A leucine lies exposed on a β-strand of the bacterial UPF0235 protein UR30_C0007G0024, forming an oily patch with a nearby tyrosine and isoleucine. Charged side chains line its edges. This patch was the site for a 90-residue minibinder, whose variants were each compared with the running best. Every structure here, like every gain, loss or tie in binding, was computed rather than measured.

The target sequence: MLEKLKNHLASNSPTYLRVKVIPKSTKTEIVEILDDETIKIRLNAAPEKGKANIELIAYLSKTFKIPKNNITIISGHATPLKLIKII

The starting binder: QLRELRRREPNQYFFFRTYIAYMLRKNGLKELYEEFKEYLKEEEGEEGEEYEEEELEIPKFDEQDVRTLRRNFPSRIRALMRLVRRRRNQ

Computed backbone of the complex, before any changes:
Amino acid sequence: MLEKLKNHLASNSPTYLRVKVIPKSTKTEIVEILDDETIKIRLNAAPEKGKANIELIAYLSKTFKIPKNNITIISGHATPLKLIKII
Amino acid sequence: QLRELRRREPNQYFFFRTYIAYMLRKNGLKELYEEFKEYLKEEEGEEGEEYEEEELEIPKFDEQDVRTLRRNFPSRIRALMRLVRRRRNQ
Repeated sequence: MLEKLKNHLASNSPTYLRVKVIPKSTKTEIVEILDDETIKIRLNAAPEKGKANIELIAYLSKTFKIPKNNITIISGHATPLKLIKII
Repeated sequence: QLRELRRREPNQYFFFRTYIAYMLRKNGLKELYEEFKEYLKEEEGEEGEEYEEEELEIPKFDEQDVRTLRRNFPSRIRALMRLVRRRRNQ
């Protein structure tokens, strides 16, 4: 599950992910990874444009041990459904 | 067809359809862009309705992303570019 995604990221670059965020949560964590690899993440952050995105990038960086500079939100900066590139 | 791609390769579908919307908007093809947005709302449901539409946001596609799109979707990218060129010249 999460280990499969970690292994994929370690051997594939660039990787493009479909991430759905749920803001205004008490904890930042992956809620669910669907069979189509959509990653649902709840965020302990307000939905305001810079704050939720900063929290998301930090969480992905820590969770997958990837430098923040290698994580780009290509699209969806202001929407819950985000296209994310990881190199 | 996009519907079949969405079922079989959902991340690749999402990557490509985001680029379609970007190219239509970037090239001023407002009617096609609005039609495509309506298609996406019907196919993807209500997930995006709680936020502002992406029309105020410019996606951050770089040269590596475009090379990847051309590698993965060569015929579809060529068709998209032909469509964009024809409509811009009108």

In the starting model, the binder's second helix laid F14, F15 and T18 against that leucine, the target's L83. A long, acidic binder loop ran past the target's I74 to H77 and brought F61 onto the patch, while the fourth helix faced the target's Y16 and K85.

The first trial made F15->H + T18->E, and predicted binding dropped sharply. The binder's F15 had rested on the target's Y16 and L83, with T18 also on L83. The variant could not be placed reliably on the target. Putting a polar ring and a charge against a leucine was probably costly, though the two effects could not be separated.

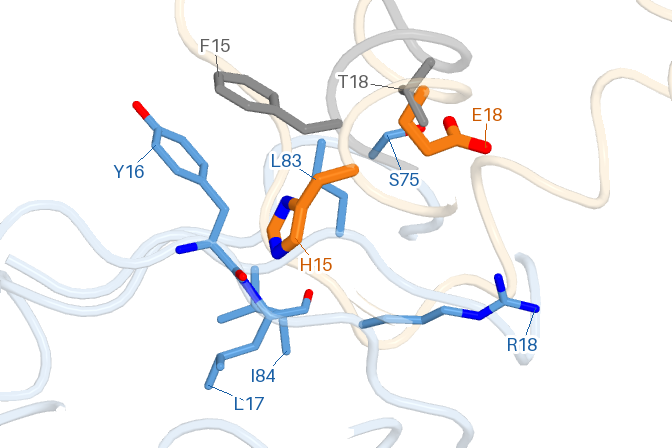
F15->H + T18->E laid onto the earlier pose, with old side chains in gray, new ones in orange and target residues, including Y16 and L83, in blue. Each close-up shows one of several predicted models, with close polar atoms joined by dashes; the text follows the consensus of the predictions, so the two can differ.

For F14->R + Q64->W, the computed direction was steeply downward. The binder's F14 had nestled among the target's R18, L81, K82 and L83, while Q64 touched the target's P14 and hydrogen-bonded to K85. No trustworthy complex emerged. Arginine would bring positive charge to an already positive neighborhood, and tryptophan would put bulk in place of a polar link, so either could have been responsible.

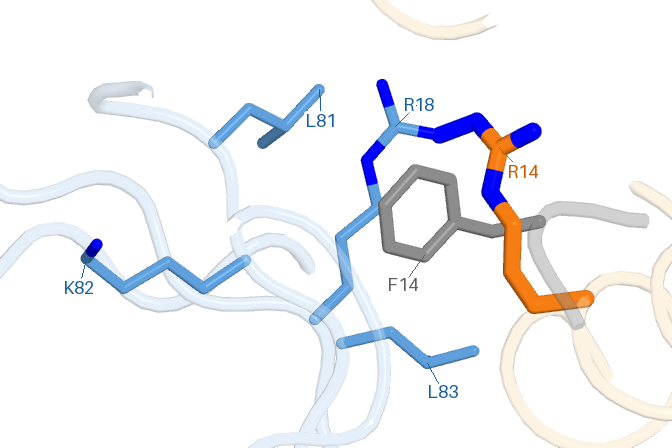
F14->R beside the target's R18, L81, K82 and L83.

The T18->Y + P59->F variant was predicted to bind far less strongly. The binder's T18 had met the target's L83, and P59, in the long loop, had lain against I74 and S75. With large rings at both positions, the binder found no dependable placement, perhaps because one or both lacked room.

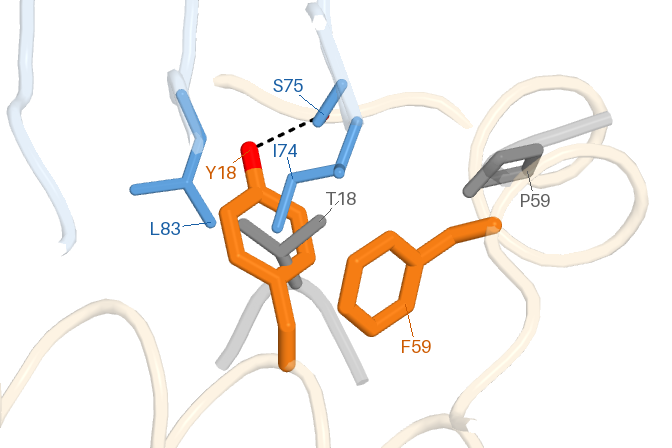
T18->Y + P59->F near the target's I74, S75 and L83.

Modelling placed P59->A far above the running best. Alanine only grazed the target's I74 and S75, where proline had packed, and the binder shifted. Its N11, E52 and E55 picked up the target's Y16, T79 and G76, respectively, while its E47 lost salt bridges to R18 and K20, and its E57 a hydrogen bond to the H77 backbone. Releasing proline's constraint on the backbone may have let the loop settle more comfortably. The mutation was carried forward.

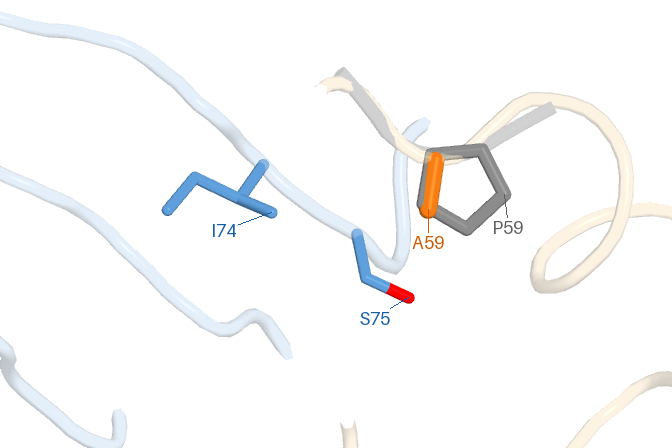
P59->A next to the target's I74 and S75.

With P10->N, predicted binding went down. At the start of the binder's second helix, proline had touched the target's D36 and E37. Asparagine stayed on D36 and hydrogen-bonded to its backbone, but let go of E37. An exposed hydrogen bond competes with water, and this one may not have repaid the loss of proline's packing and rigidity.

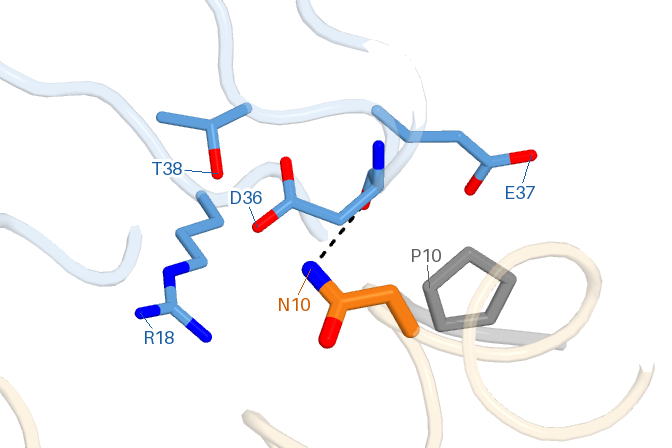
P10->N with the target's R18, D36, E37 and T38.

For F16->L, the prediction pointed upward. Neither side chain at this second-helix position kept steady contact with the target. The differences appeared in the binder's loop, where Y51 and E55 replaced E52 against the target's T79, and I58 reached H77. The benefit was presumably indirect, perhaps through the binder's internal packing. This variant became the running best.

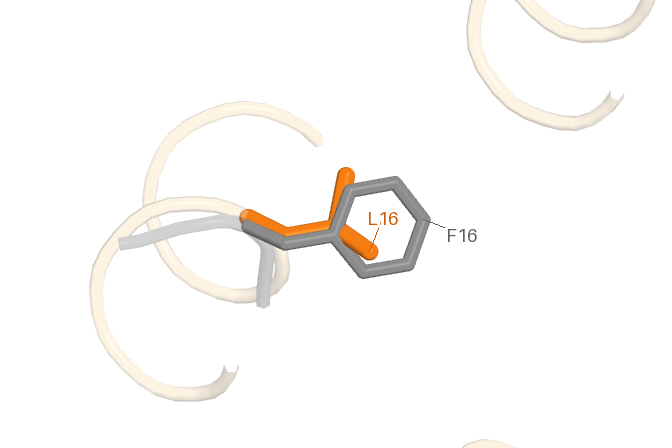
F16->L in the binder, with no target residue near enough to draw.

The A59->P + T68->Y variant was expected to bind less strongly. The restored proline pressed on the target's I74, and the fourth-helix tyrosine lay against P14 and Y16, which threonine had only brushed. The binder's E57 gained contacts with the target's S75 and G76, while its Y51 left T79 and its E55 left G76. Proline's return could account for the decline, given the earlier comparison at 59, so the tyrosine's own effect remained unknown.

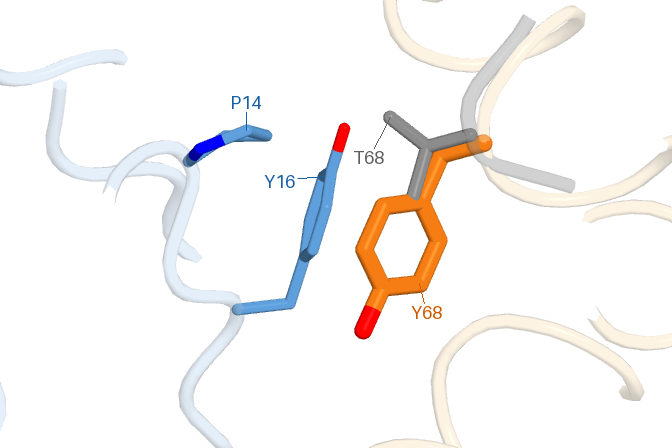
T68->Y facing the target's P14 and Y16.

The calculation put F15->L + A21->L about level with the running best, and neither was kept. On the second helix, leucine at 15 held the target's Y16 but no longer reached L83, while position 21 had no lasting target contact either way. The binder's Y51 also slipped off the target's T79. A somewhat smaller hydrophobic side chain seemed tolerable at 15, at least in this pairing.

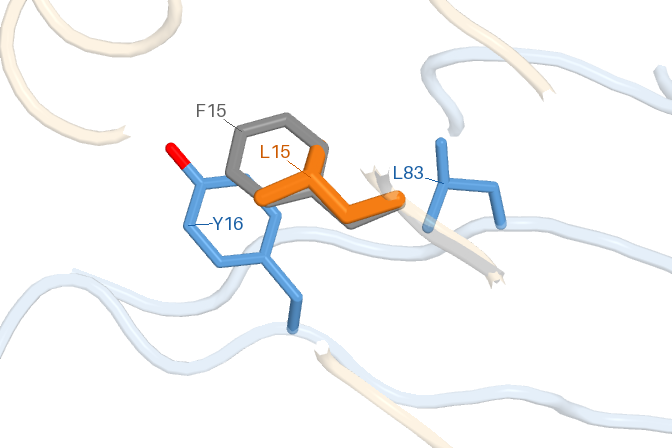
F15->L beside the target's Y16 and L83.

With N11->H, predicted binding stayed roughly put. This second-helix asparagine had touched the target's Y16 and hydrogen-bonded to E37 and the R18 backbone. Histidine bonded to the backbones of R18 and E37 and leaned on the target's L17, R18, E37 and I39. One workable polar arrangement had apparently replaced another, and N11 remained.

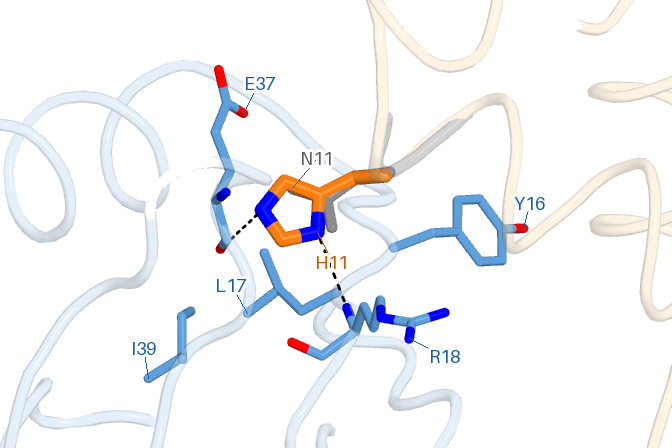
N11->H among the target's Y16, L17, R18, E37 and I39.

For L32->E + I58->G, the computed direction was upward. Position 32, in the binder's third helix, had no steady target contact before or after. In the loop, glycine merely skimmed the target's I74 and H77, where isoleucine had rested on H77. The binder's E49 gained a salt bridge to the target's K20, its A59 settled on S75, and its Y51 left T79. Its E55 traded earlier contacts with G76 for a backbone-to-backbone hydrogen bond. Glycine's flexibility may have allowed this, but neither mutation was tested alone. Both were carried forward.

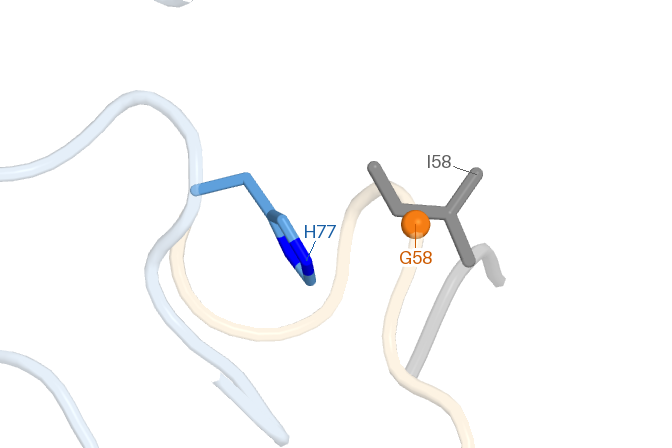
I58->G next to the target's H77.

The D65->I variant was predicted to bind much more weakly. From the fourth helix, aspartate had packed against the target's Y16 and K85, making a hydrogen bond to the tyrosine and a salt bridge to the lysine. An isoleucine side chain can form neither, which likely explains why no convincing bound arrangement appeared.

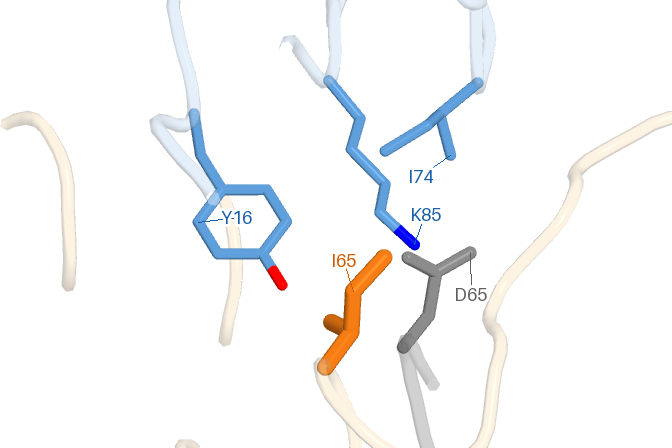
D65->I with the target's Y16, I74 and K85.

Modelling ranked Q12->M + L40->V below the running best. These positions, in the binder's second and third helices, made no sustained contact with the target in either form. The contacts did not explain the loss.

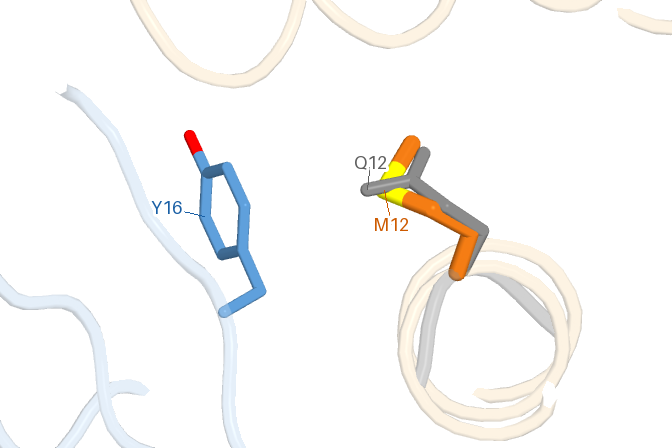
Q12->M with the target's Y16 nearby.

With F14->Y + K60->D, expected binding fell. Tyrosine kept only the target's R18, losing phenylalanine's contacts with L81, K82 and L83. In the loop, aspartate hardly reached the target and lacked the backbone hydrogen bond that K60 had made with I74. The binder's E55 gained a bond to the target's S75, but its E49 and A59 lost their holds on K20 and S75. Either the added hydroxyl or a disturbed loop could have been to blame.

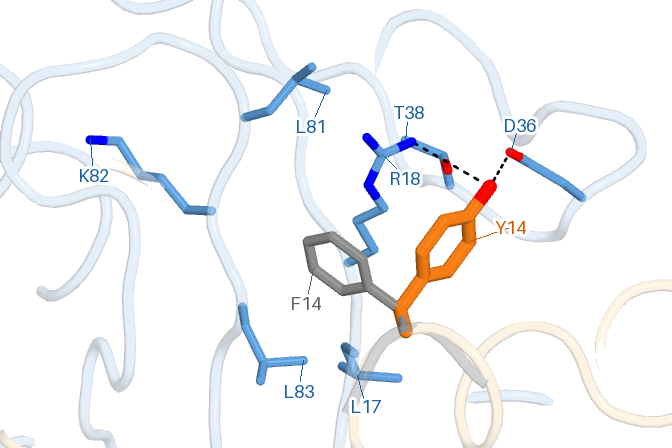
F14->Y among target residues including R18, L81, K82 and L83.

For F61->Y + D65->E, the prediction pointed sharply downward. The binder's F61 had spanned the target's I74 and L83, and its D65 had linked Y16 and K85. The variant's position on the target was left uncertain. Both mutations look conservative, but a hydroxyl can be expensive to bury, and one extra carbon can push a carboxylate out of alignment.

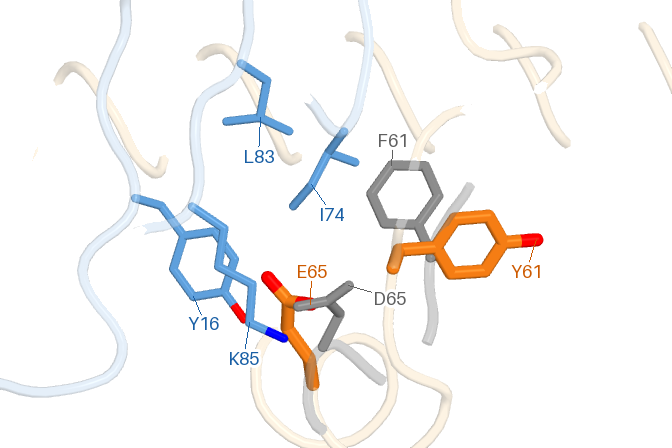
F61->Y + D65->E laid onto the earlier pose, beside the target's Y16, I74, L83 and K85.

The E54->K variant was predicted to bind about as strongly as the running best. The loop glutamate had scarcely met the target's T79, whereas lysine lay along A78 and T79, and the binder's E49 added a salt bridge to R18. These peripheral contacts were apparently worth little overall, and the mutation was not kept.

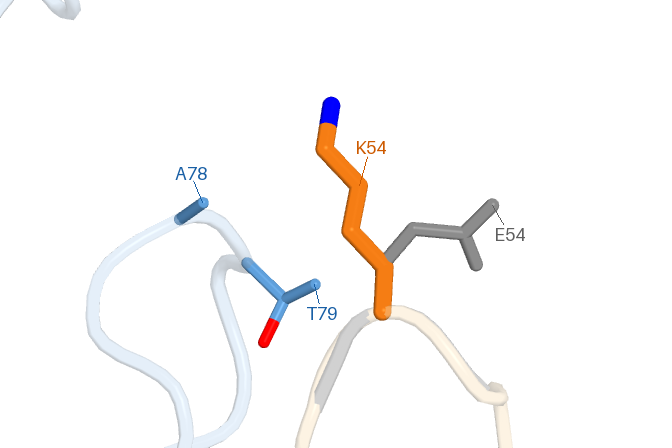
E54->K near the target's A78 and T79.

The calculation placed P10->H + T18->L far below the running best. Histidine touched the target's D36 but lost E37, as asparagine had, while leucine took over threonine's contact with L83. The binder's N11 gained contacts with the target's Y16 and L17, but its F61 came off L83 and its E49 lost K20. The larger leucine may have crowded F61, though the loss of proline could also have contributed.

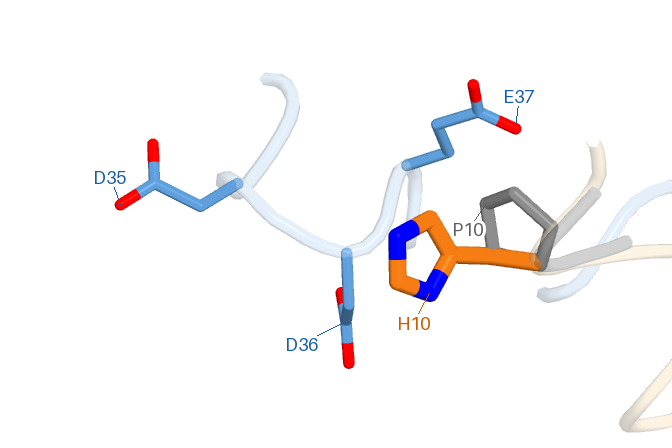
P10->H beside the target's D35, D36 and E37.

With G48->E + V84->I, computed binding went down. Neither position, one in the binder's loop and one in its fifth helix, engaged the target steadily before or after. The loop may have needed glycine's freedom, but the contacts offered no explanation.

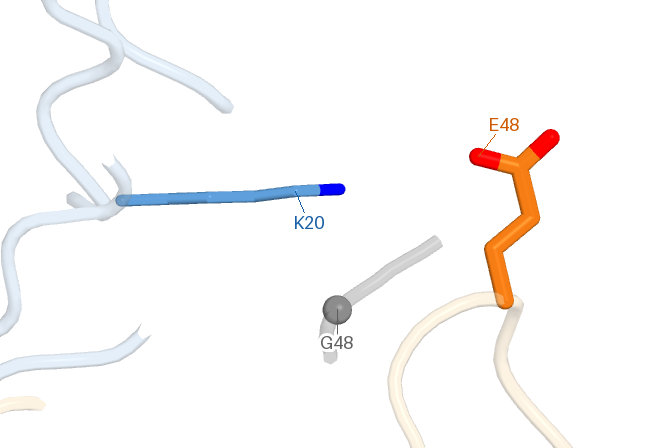
G48->E near the target's K20, with the old binder laid onto the new pose.

The F15->V + F61->I variant was expected to bind far less strongly. Valine still met the target's Y16 and L83, but isoleucine lost L83 and only brushed I74. The binder's N11 traded its hydrogen bonds to the target's R18 and E37 for one to the Y16 backbone, and its F14 lost K82. Two smaller, β-branched side chains probably covered the patch less well than the rings had, though their separate costs were unknown.

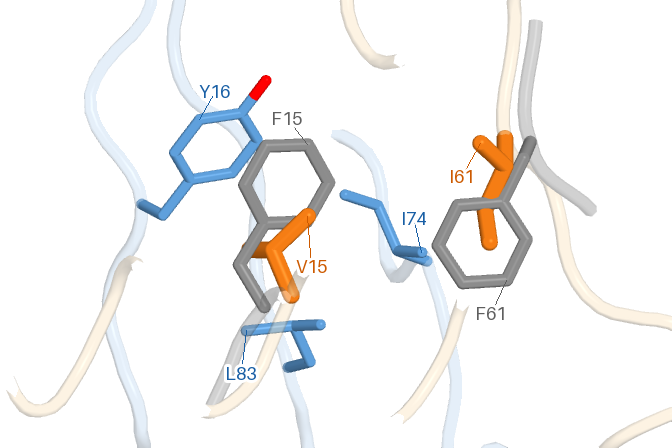
F15->V + F61->I against the target's Y16, I74 and L83.

The best design overall carried F16->L + L32->E + I58->G + P59->A. It was predicted to bind far better than the start, with a confidently modelled interface.

Its sequence: QLRELRRREPNQYFFLRTYIAYMLRKNGLKEEYEEFKEYLKEEEGEEGEEYEEEELEGAKFDEQDVRTLRRNFPSRIRALMRLVRRRRNQ

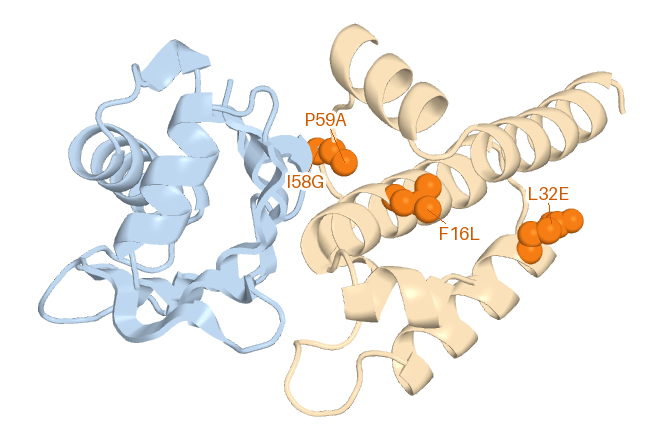
The final complex, with the target in pale blue, the binder in pale orange and side chains that differ from the start as orange spheres.

For this target, the predictions favored hydrophobic cover over L83, I74 and Y16, supplied by phenylalanines at binder positions 14, 15 and 61, with a small threonine at 18. Leucine appeared acceptable at 15. Every variant that altered 14, 18 or 61 fared worse, though each carried a second mutation, so charge, hydroxyl-bearing rings and size changes there looked risky.

At the rim, the models favored aspartate at binder position 65 to engage the target's Y16 and K85, with the binder's D62 and Q64 also meeting that lysine. Near the target's D36 and E37, they preferred proline at 10 and accepted asparagine or histidine at 11. Along the target's I74 to G76, they favored a loop making backbone hydrogen bonds, with alanine at 59 and possibly glycine at 58. The clearest things to avoid were proline at 59, a hydrophobic replacement for D65, and adding contacts at the edge while loosening the cover on the target's L83.